The target is a HEAT repeat domain-containing protein from Peptoniphilus.

Target sequence: MNVFKRKENREKSIYDEILDFEESGQKGSICLNSYFVEKSSDFSIDELKTALLDYYERENKAVEKFCNYFQYHRAEDIIRKFENYIFSMEVFNEQKLVGMSILLMRDTRSIEAMKFGIMLSEFYSLENVRAAIKIITDLGAYEEFTEISLKALKQVNFYPVLRDNIQRRGNEKVKEIVRNME

Starting nanobody, numbered sequentially along the chain: QVQLVESGGGSVQAGGSLRLSCAASGRTSDIIHTAWFRQAPGKERENVAVIHRIGVSKYYAESVKGRFTISRDNAKNTVYLQMNSLKPEDTAVYYCAATSSRRLTLTKVSDYDYWGQGTQVTVSS

Backbone model:
């Protein structure tokens, strides 16, 4: 799957909405709290494993499977189980993981899938993926993503520049998070 | 702060075995990967093996595959390098290194935040 080619007539993603809002010059911020997913008692990643393998095999609906999974799972609740899974695999394709990370952040309407996409950047050399750095930084200006974006960006040599960019663009809650993580 | 202390170095004849230990102390919960590096005289420091905190080895240098095994004792916060069938070219200072990075590929010196003092391994013919 070529992550740099986006299909025509696709549904507008949350990231697209953010970019349009910022381009418009409107004051304030987009309200993202309506996408809240309650904590689940089910921490199984079996469906997530299936979605990953489908993505690896270039199945058309892999991204949809990720989004369906994250309708009732929070990324923070399962990311360490996912880590154990991918580190237990004998062979894993880092470049496909980069692609999946970008697609989840850029092309979905699921906050939790987007968070998962940001967290996936911990597993590849983010410094070498300028597209991912841009998206993670853009998302970091929104309080739903600030903490996880800053954690991911710390591996980048230009982190202080990116942190300052996020702080300058963010609301007061974002600025508070940045200060607390300094 | 994480502190790493290597032990188990020494001299051995070719074909012999040694086991190096790397004991970690301090904020050891921050350690995600531990690695062994080595530096032979006149050469650059090279990655020998890497292990994830769950006990899965993630890398072996081609020159040591099948002879060296990296392992972890979770209870002791200690990582080992079992070195079998040693050759004179294995002679080097061996360094333990650790990082909080979760990346899949961690073979460079610059990938590691914490370093031990090194322990000498000498393999005589």
């Amino acid at each position: 799957m070529n992550v740099f080619k986006r299909k025509e007539n696709r549904e507008k993603s949350i990231y697209d909405e953010i970019l349009d809002f910022e381009e418009s010059g409107q004051k304030g911020s987009i309200c993202l709290n309506s996408y809240f997913v309650e904590k689940s008692s089910d921490f199984s990643i079996d469906e997530l494993k299936t979605a990953l393998l489908d993505y690896y095999e270039r199945e058309n609906k892999a991204v949809e499977k990720f989004c369906n999974y994250f309708q009732y799972h929070r990324a923070e609740d399962i990311i360490r189980k996912f880590e154990n899974y991918i580190f237990s695999m004998e062979v894993f394709n880092e470049q496909k993981l980069v692609g999946m990370s970008i697609l989840l952040m850029r092309d979905t309407r699921s906050i939790e899938a987007m968070k998962f996409g940001i967290m996936l950047s911990e597993f590849y050399s983010l410094e070498n993926v300028r597209a991912a750095i841009k998206i993670i930084t853009d998302l970091g200006a929104y309080e739903e993503f600030t903490e996880i974006s800053l954690k991911a960006l710390k591996q980048v040599n230009f982190y202080p520049v990116l942190r300052d960019n996020i702080q300058r663009r963010g609301n007061e809650k974002v600025k508070e998070i940045v200060r607390n993580m300094e | 702060q994480v502190q790493l202390v290597e032990s188990g170095g020494g001299s051995v004849q070719a074909g012999g075995s040694l086991r190096l230990s790397c004991a970690a102390s301090g904020r050891t919960s921050d350690i995600i990967h531990t690695a062994w590096f080595r530096q032979a005289p006149g050469k650059e420091r090279e990655n020998v093996a890497v292990i994830h905190r769950i006990g899965v080895s993630k890398y072996y240098a081609e020159s040591v595959k099948g002879r060296f095994t990296i392992s972890r004792d979770n209870a002791k916060n200690t990582v080992y390098l079992q070195m079998n069938s040693l050759k004179p070219e294995d002679t080097a200072v061996y360094y333990c290194a650790a990082t909080s990075s979760r990346r899949l590929t961690l073979t460079k010196v610059s990938d590691y935040d914490y370093w031990g003092q090194g322990t000498q391994v000498t393999v005589s013919s």

Everything said here about binding comes from computed structures and outcomes, not from measurement.

The first trial, I32Y, is expected to reduce affinity sharply. The binder's Ile32, in CDR1, only grazes the target's Glu83, yet with tyrosine there the complex can no longer be placed reliably. So slight a contact does not explain the loss, although the large ring may not fit. The starting design remains the incumbent, the best design so far.

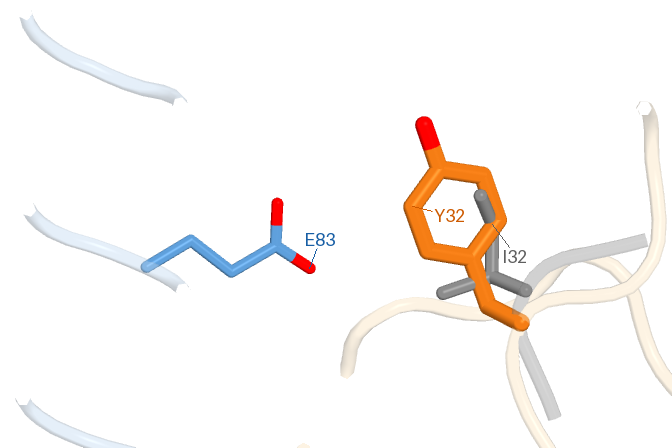
I32Y is shown near the target's Glu83, with the old side chain gray, the new one orange and target residues blue. Dashes in these pictures mark polar contacts in a single prediction; the text follows the consensus of the predictions, so the two can differ.

Trial 2, V56I+R102L+L104Q, is computed to be strongly unfavorable and yields no trustworthy binding geometry. In the incumbent, Val56 of CDR2 just brushes the target's Phe87 and Ser88. In CDR3, Arg102 forms salt bridges with the target's Glu83 and Glu122, while Leu104 nestles against its Phe87, Phe92 and Phe123. Leucine cannot make those salt bridges, and polar glutamine is a poor match for aromatic rings, but the blame cannot be apportioned.

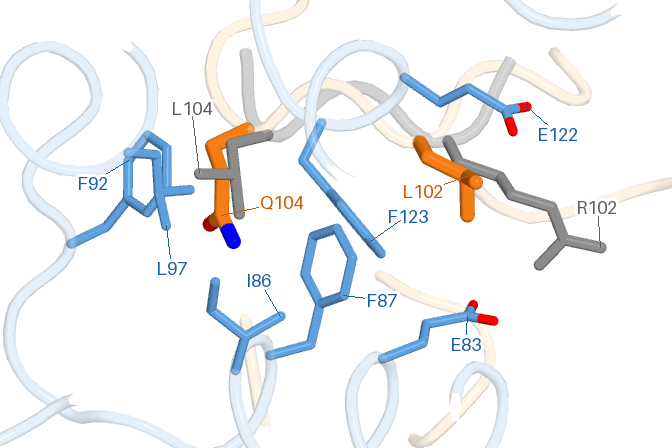
R102L and L104Q are shown with target residues including Glu83, Phe87, Phe92, Glu122 and Phe123.

K58I+R102G+L104F, in trial 3, is expected to reduce affinity. The binder's Ile58, in CDR2, still touches the target's Phe87 but lacks lysine's hydrogen bond to that residue's backbone, and Gly102 gives up both salt bridges. Phe104 lies against the target's Ile86, Phe87 and Phe92 and keeps the backbone hydrogen bond to Phe123. The binder's Arg53 now pairs with the target's Glu83, perhaps offsetting part of the loss.

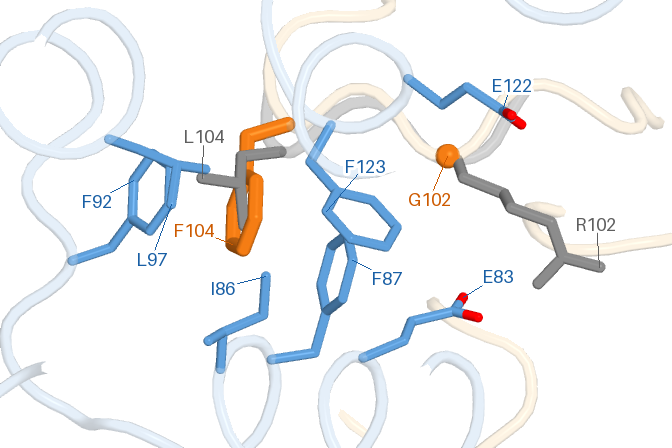
L104F and R102G are shown with target residues including Glu83, Ile86, Phe87, Phe92, Glu122 and Phe123.

In trial 4, R102M alone is computed to be unfavorable. Methionine still reaches the target's Glu83, Glu122 and Phe123, and it removes a positive charge from beside the target's Arg80, but it forms no salt bridges. The binder's Arg53 again pairs with Glu83, without restoring the result. This suggests that the charge at position 102 contributes something that a long side chain alone cannot.

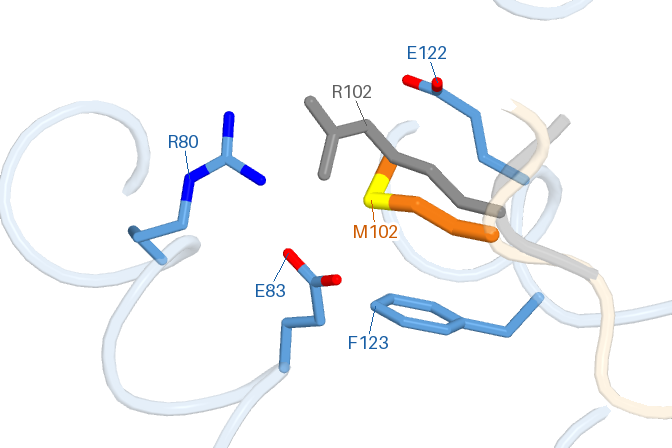
R102M is shown with the target's Arg80, Glu83, Glu122 and Phe123.

Trial 5 makes L104D, which is expected to reduce affinity greatly. Leucine's contacts with the target's Phe87, Phe92 and Phe123 give way to a complex that cannot be modelled with confidence. Burying a carboxylate among these rings would mean stripping away its water without supplying a partner charge, and the target's nearby Glu94 could add repulsion.

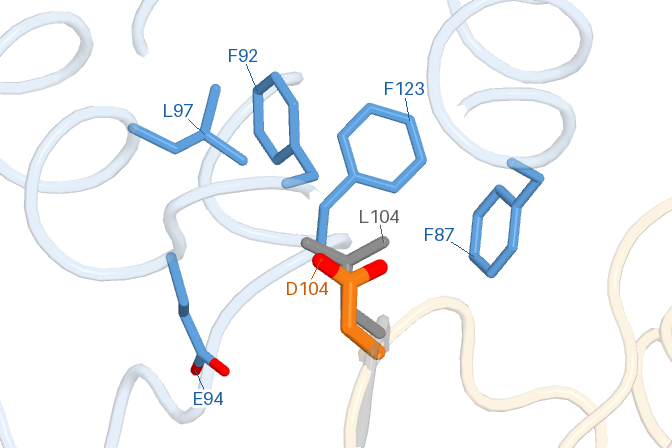
L104D, with the variant laid onto the earlier design's pose, is shown with the target's Phe87, Phe92, Glu94, Leu97 and Phe123.

With T105S in trial 6, predicted affinity is essentially unchanged. The binder's Thr105, in CDR3, hydrogen-bonds to the target's Glu94, whereas serine makes no lasting contact despite also having a hydroxyl. The bond seems to be worth little, perhaps because water can satisfy the same groups. The incumbent keeps threonine.

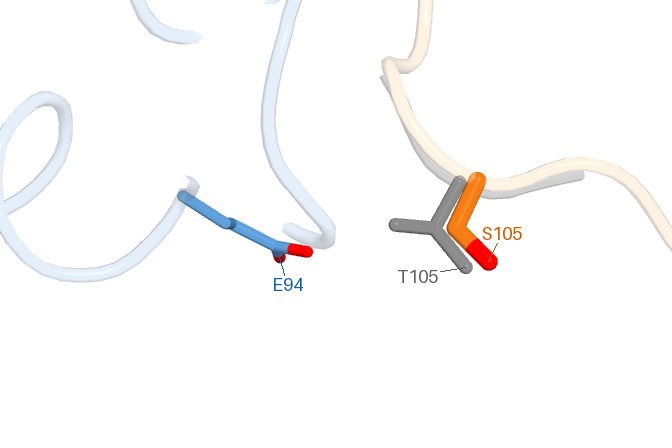
T105S is shown beside the target's Glu94.

Trial 7, S57Y+S100T+R103K, is expected to enhance affinity. The binder's Ser57, in CDR2, had no persistent contact, but Tyr57 rests against the target's Phe87 and Val91 and makes a backbone-to-backbone hydrogen bond with Phe87. The neighboring Val56 now meets the target's Ser88, Met89 and Glu90. In CDR3, position 100 stays clear of the target, while Lys103 keeps arginine's contacts with the target's Phe123 and Tyr124 but loses its hydrogen bonds to Glu122 and Ser125. The bond from the binder's His52 to the target's Glu83 also disappears.

The broader CDR2 contact is a plausible source of the gain, though this trial cannot separate the substitutions. All three are carried forward in the new incumbent.

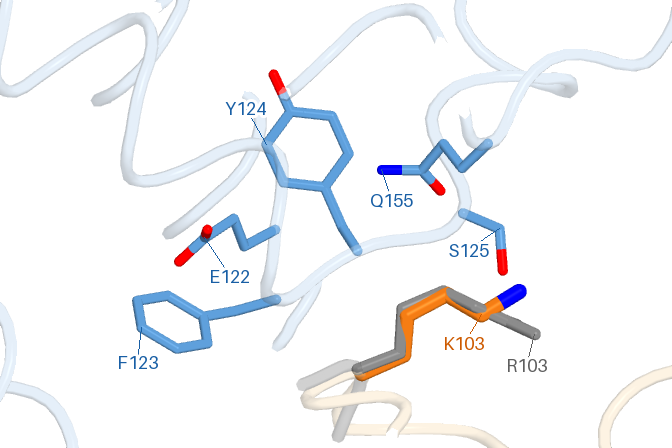
R103K is shown with the target's Glu122, Phe123, Tyr124, Ser125 and Gln155.

Y57E, in trial 8, is computed to be unfavorable. Glutamate retains none of tyrosine's contacts with the target's Phe87 and Val91, and the binder's Val56 loses its hold on the target's Ser88, Met89 and Glu90. The binder's His52 regains its bond to the target's Glu83, but that does not make up the difference. The ring at position 57 appears to help seat this stretch of CDR2, so tyrosine stays.

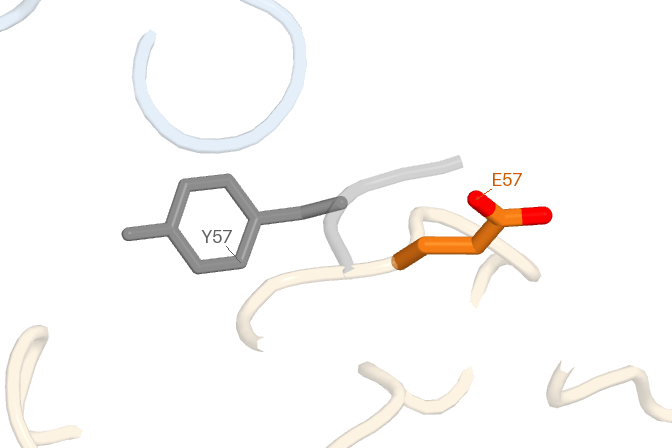
Y57E is shown with the old binder laid onto the new pose and no target residue close enough to be drawn.

In trial 9, I32T is expected to enhance affinity, and it joins the incumbent. Threonine, like isoleucine, makes only glancing contact with the target's Glu83. Elsewhere, the binder's Arg102 no longer sits close to the like-charged Arg80 of the target. The direct contacts leave the gain unexplained, but together with I32Y it hints that a small, polar side chain suits this position on the rim.

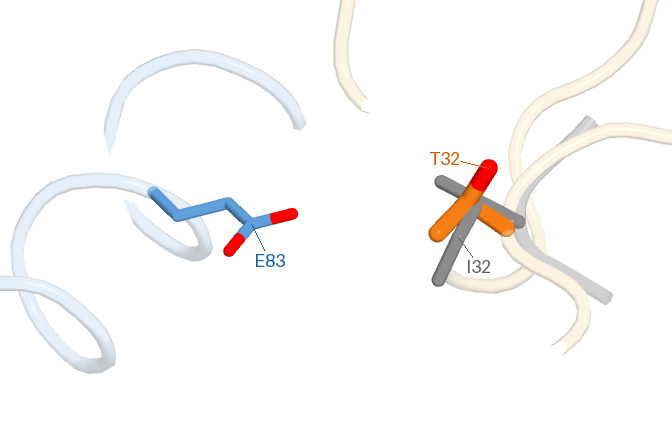
I32T is shown near the target's Glu83.

Trial 10, Y57F, is computed to be about neutral. In this comparison, both tyrosine and phenylalanine lie against the target's Phe87. The two differ only by a hydroxyl, so the ring is probably the useful part. The incumbent retains Tyr57.

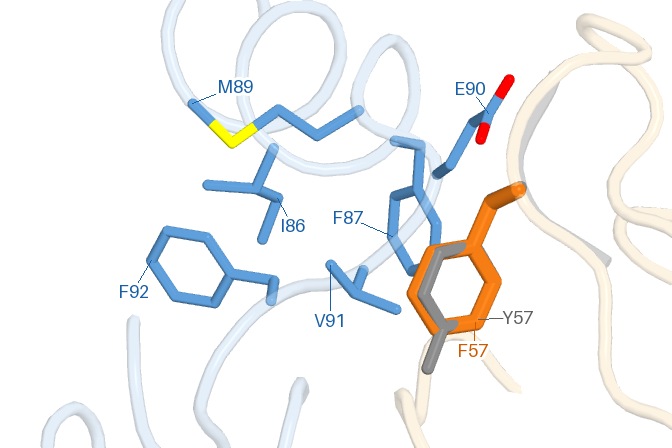
Y57F is shown with target residues including Phe87, Met89, Val91 and Phe92.

A large reduction in affinity is expected from H33S+R102K+L104R in trial 11, for which no dependable pose emerges. Serine removes the CDR1 histidine ring that leaned on the target's Phe87. Lysine keeps the charge at position 102, but lacks the broad guanidinium group that engaged the target's Glu83 and Glu122. Arginine brings a charge to where leucine met the target's Phe87 and Phe92. Any of these could contribute, so lysine at 102 cannot be judged separately.

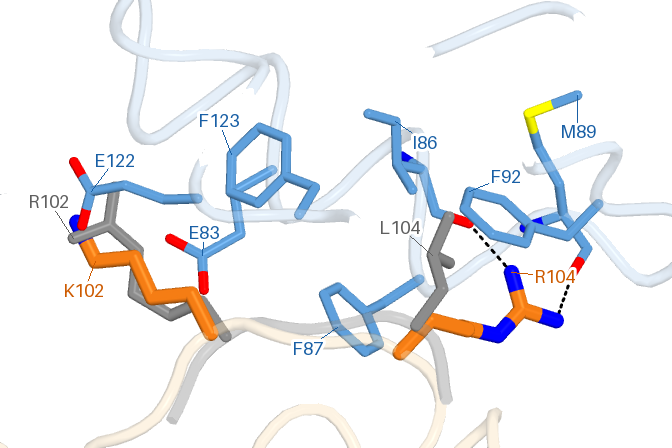
L104R and R102K are shown with target residues including Glu83, Phe87, Phe92, Glu122 and Phe123.

Trial 12, H52S+I54L+L104I, is computed to be highly unfavorable, and the binder's placement becomes uncertain. All three original residues touch the target's Phe87, with Ile54 of CDR2 also reaching the target's Asn84. Serine removes a ring, while the leucine and isoleucine exchanges preserve hydrophobicity but move a branch point. Reshaping several sides of the enclosure around Phe87 at once may be more than it tolerates.

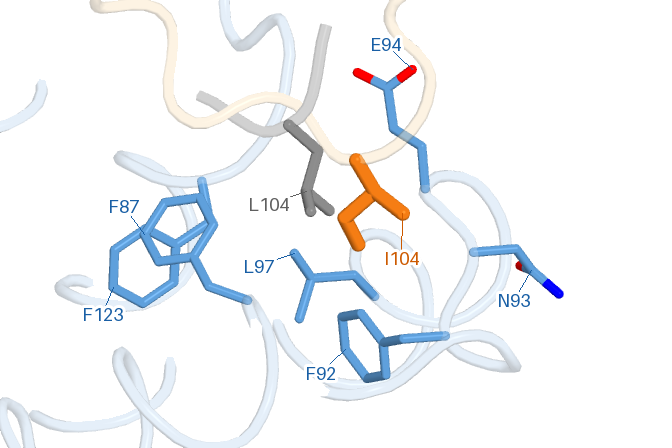
L104I is shown with target residues including Phe87, Phe92, Glu94, Leu97 and Phe123.

R102S, in trial 13, is expected to reduce affinity substantially. Serine hydrogen-bonds to the target's Glu83 and still touches Phe123, but the salt bridges to Glu83 and Glu122 are gone. Removing a positive charge from near the target's Lys151 does not compensate. As with methionine, a neutral side chain seems unable to replace arginine between the two acids.

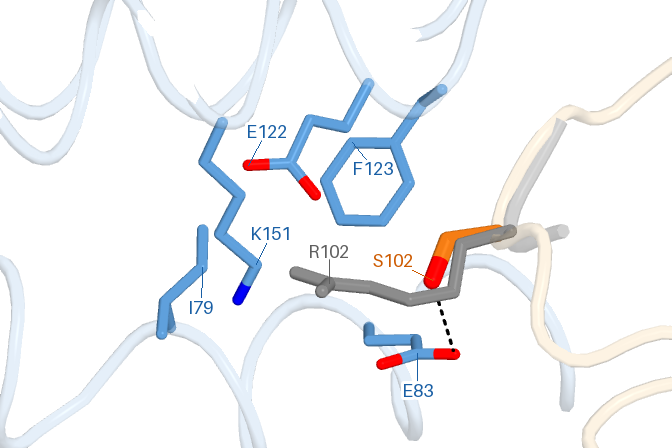
R102S is shown with the target's Ile79, Glu83, Glu122, Phe123 and Lys151.

In trial 14, I54S is computed to be strongly unfavorable. Isoleucine fits against the target's Asn84 and Phe87, whereas serine scarcely reaches Phe87. The binder's Leu104 also loses contact with the target's Glu94. Because this is a single substitution, it is good evidence that nonpolar bulk at position 54 matters in the model, probably by covering part of the Phe87 ring.

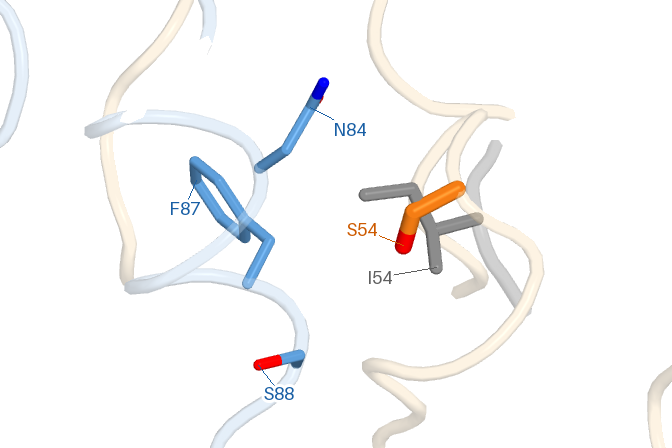
I54S is shown with the target's Asn84, Phe87 and Ser88.

Trial 15 makes Y57D, and affinity is expected to fall steeply. Tyrosine's contact with the target's Phe87 is lost, and no reliable arrangement of the complex is found. Like glutamate, aspartate replaces a ring with a negative charge near a largely nonpolar patch that also includes the target's Glu90. The contacts do not show why the shorter acid fares worse.

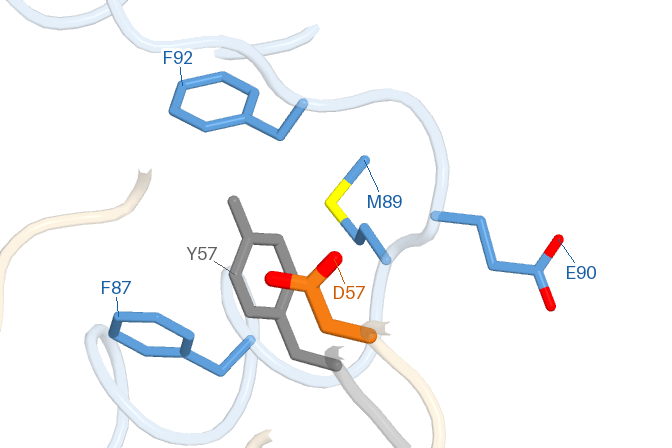
Y57D is shown with the target's Phe87, Met89, Glu90 and Phe92.

R53K, in trial 16, is computed to be favorable and enters the incumbent. Neither arginine nor lysine at this CDR2 position holds a stable contact with the target, and the positive charge is conserved. The only other change is that the binder's Arg102 again lies near the target's Arg80, which would not ordinarily help. The contacts offer no explanation for this gain.

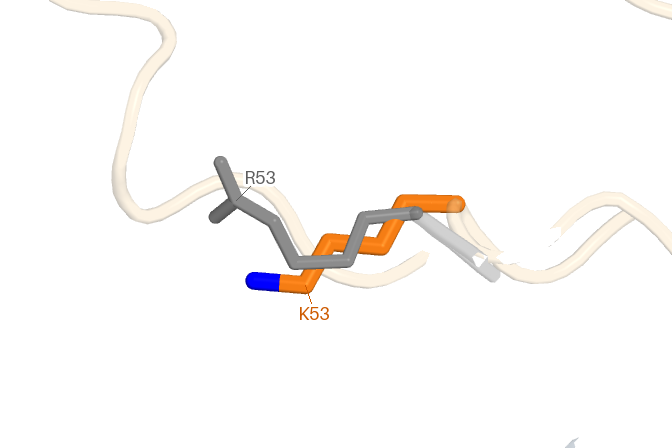
R53K is shown with no target residue close enough to be drawn.

Trial 17, I54L+R102H+L104A, is expected to reduce affinity markedly. The binder's Leu54 preserves the contacts with the target's Asn84 and Phe87. His102 hydrogen-bonds to the target's Arg80 and Glu83 but makes neither salt bridge. Ala104 keeps its backbone bond to the target's Phe123 and still touches Phe87 and Phe92, yet no longer fills the space against Glu94 and Phe123. Lost charge pairing and lost bulk are both plausible causes, and their shares are unknown.

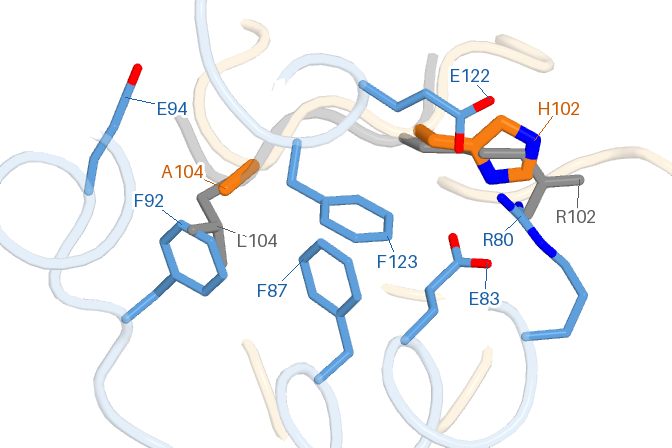
R102H and L104A are shown with target residues including Arg80, Glu83, Phe87, Phe92, Glu122 and Phe123.

Trial 18 repeats Y57F, now alongside Lys53, and is expected to leave affinity much as it was. Phenylalanine stays against the target's Phe87, though it lacks tyrosine's contact with the target's Val91 and the backbone bond to Phe87. Those extras appear dispensable as long as the ring remains. Tyrosine is kept.

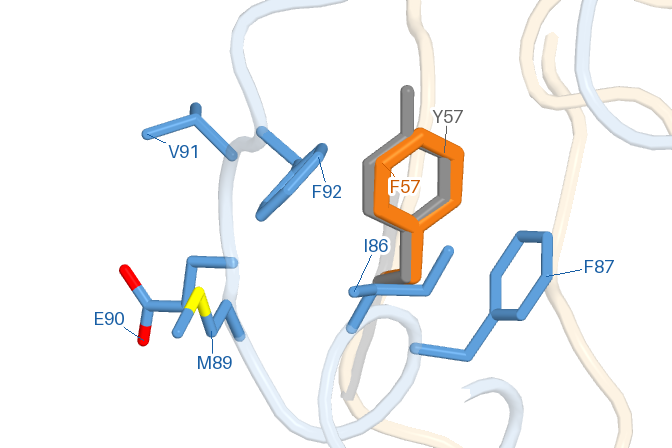
Y57F is shown with the target's Ile86, Phe87, Met89, Glu90, Val91 and Phe92.

The best design overall carries I32T+R53K+S57Y+S100T+R103K. Its interface is confidently modelled, and it is computed to be far more favorable than the starting nanobody.

Final sequence: QVQLVESGGGSVQAGGSLRLSCAASGRTSDITHTAWFRQAPGKERENVAVIHKIGVYKYYAESVKGRFTISRDNAKNTVYLQMNSLKPEDTAVYYCAATTSRKLTLTKVSDYDYWGQGTQVTVSS

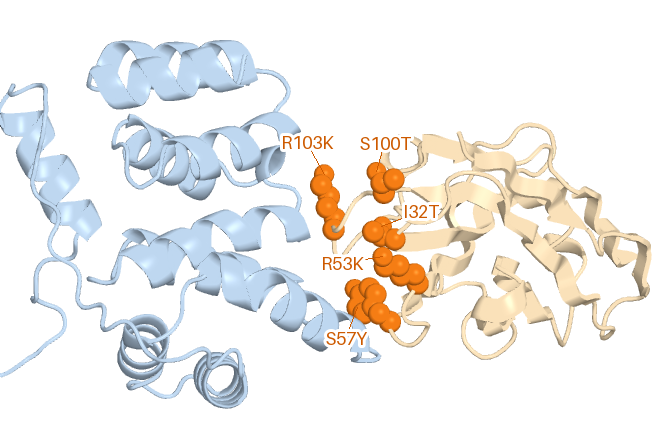
The whole final complex is shown with the target pale blue, the binder pale orange and the side chains that differ from the start as orange spheres.

The predictions favor a binder that surrounds the target's Phe87 with rings and nonpolar side chains, here His33, His52, Ile54, Tyr57 and Leu104. Position 54 needs hydrophobic bulk. Position 57 favors an aromatic ring, with tyrosine and phenylalanine about equal. Leucine is the best-supported choice at 104, where it also meets the target's Phe92 and Phe123 and bonds to the Phe123 backbone. The two histidines were changed only in combinations, so their individual importance is less certain.

Beside this aromatic patch, the predictions favor arginine at binder position 102, bridging the target's Glu83 and Glu122 despite the positive charges nearby. Away from the core, they prefer threonine at 32 and lysine at 53, for reasons the contacts leave open, while position 105 accepts either threonine or serine. The changes they disfavor most clearly are acids at 57 or 104, serine at 54, a neutral replacement for Arg102 and a bulky tyrosine at 32.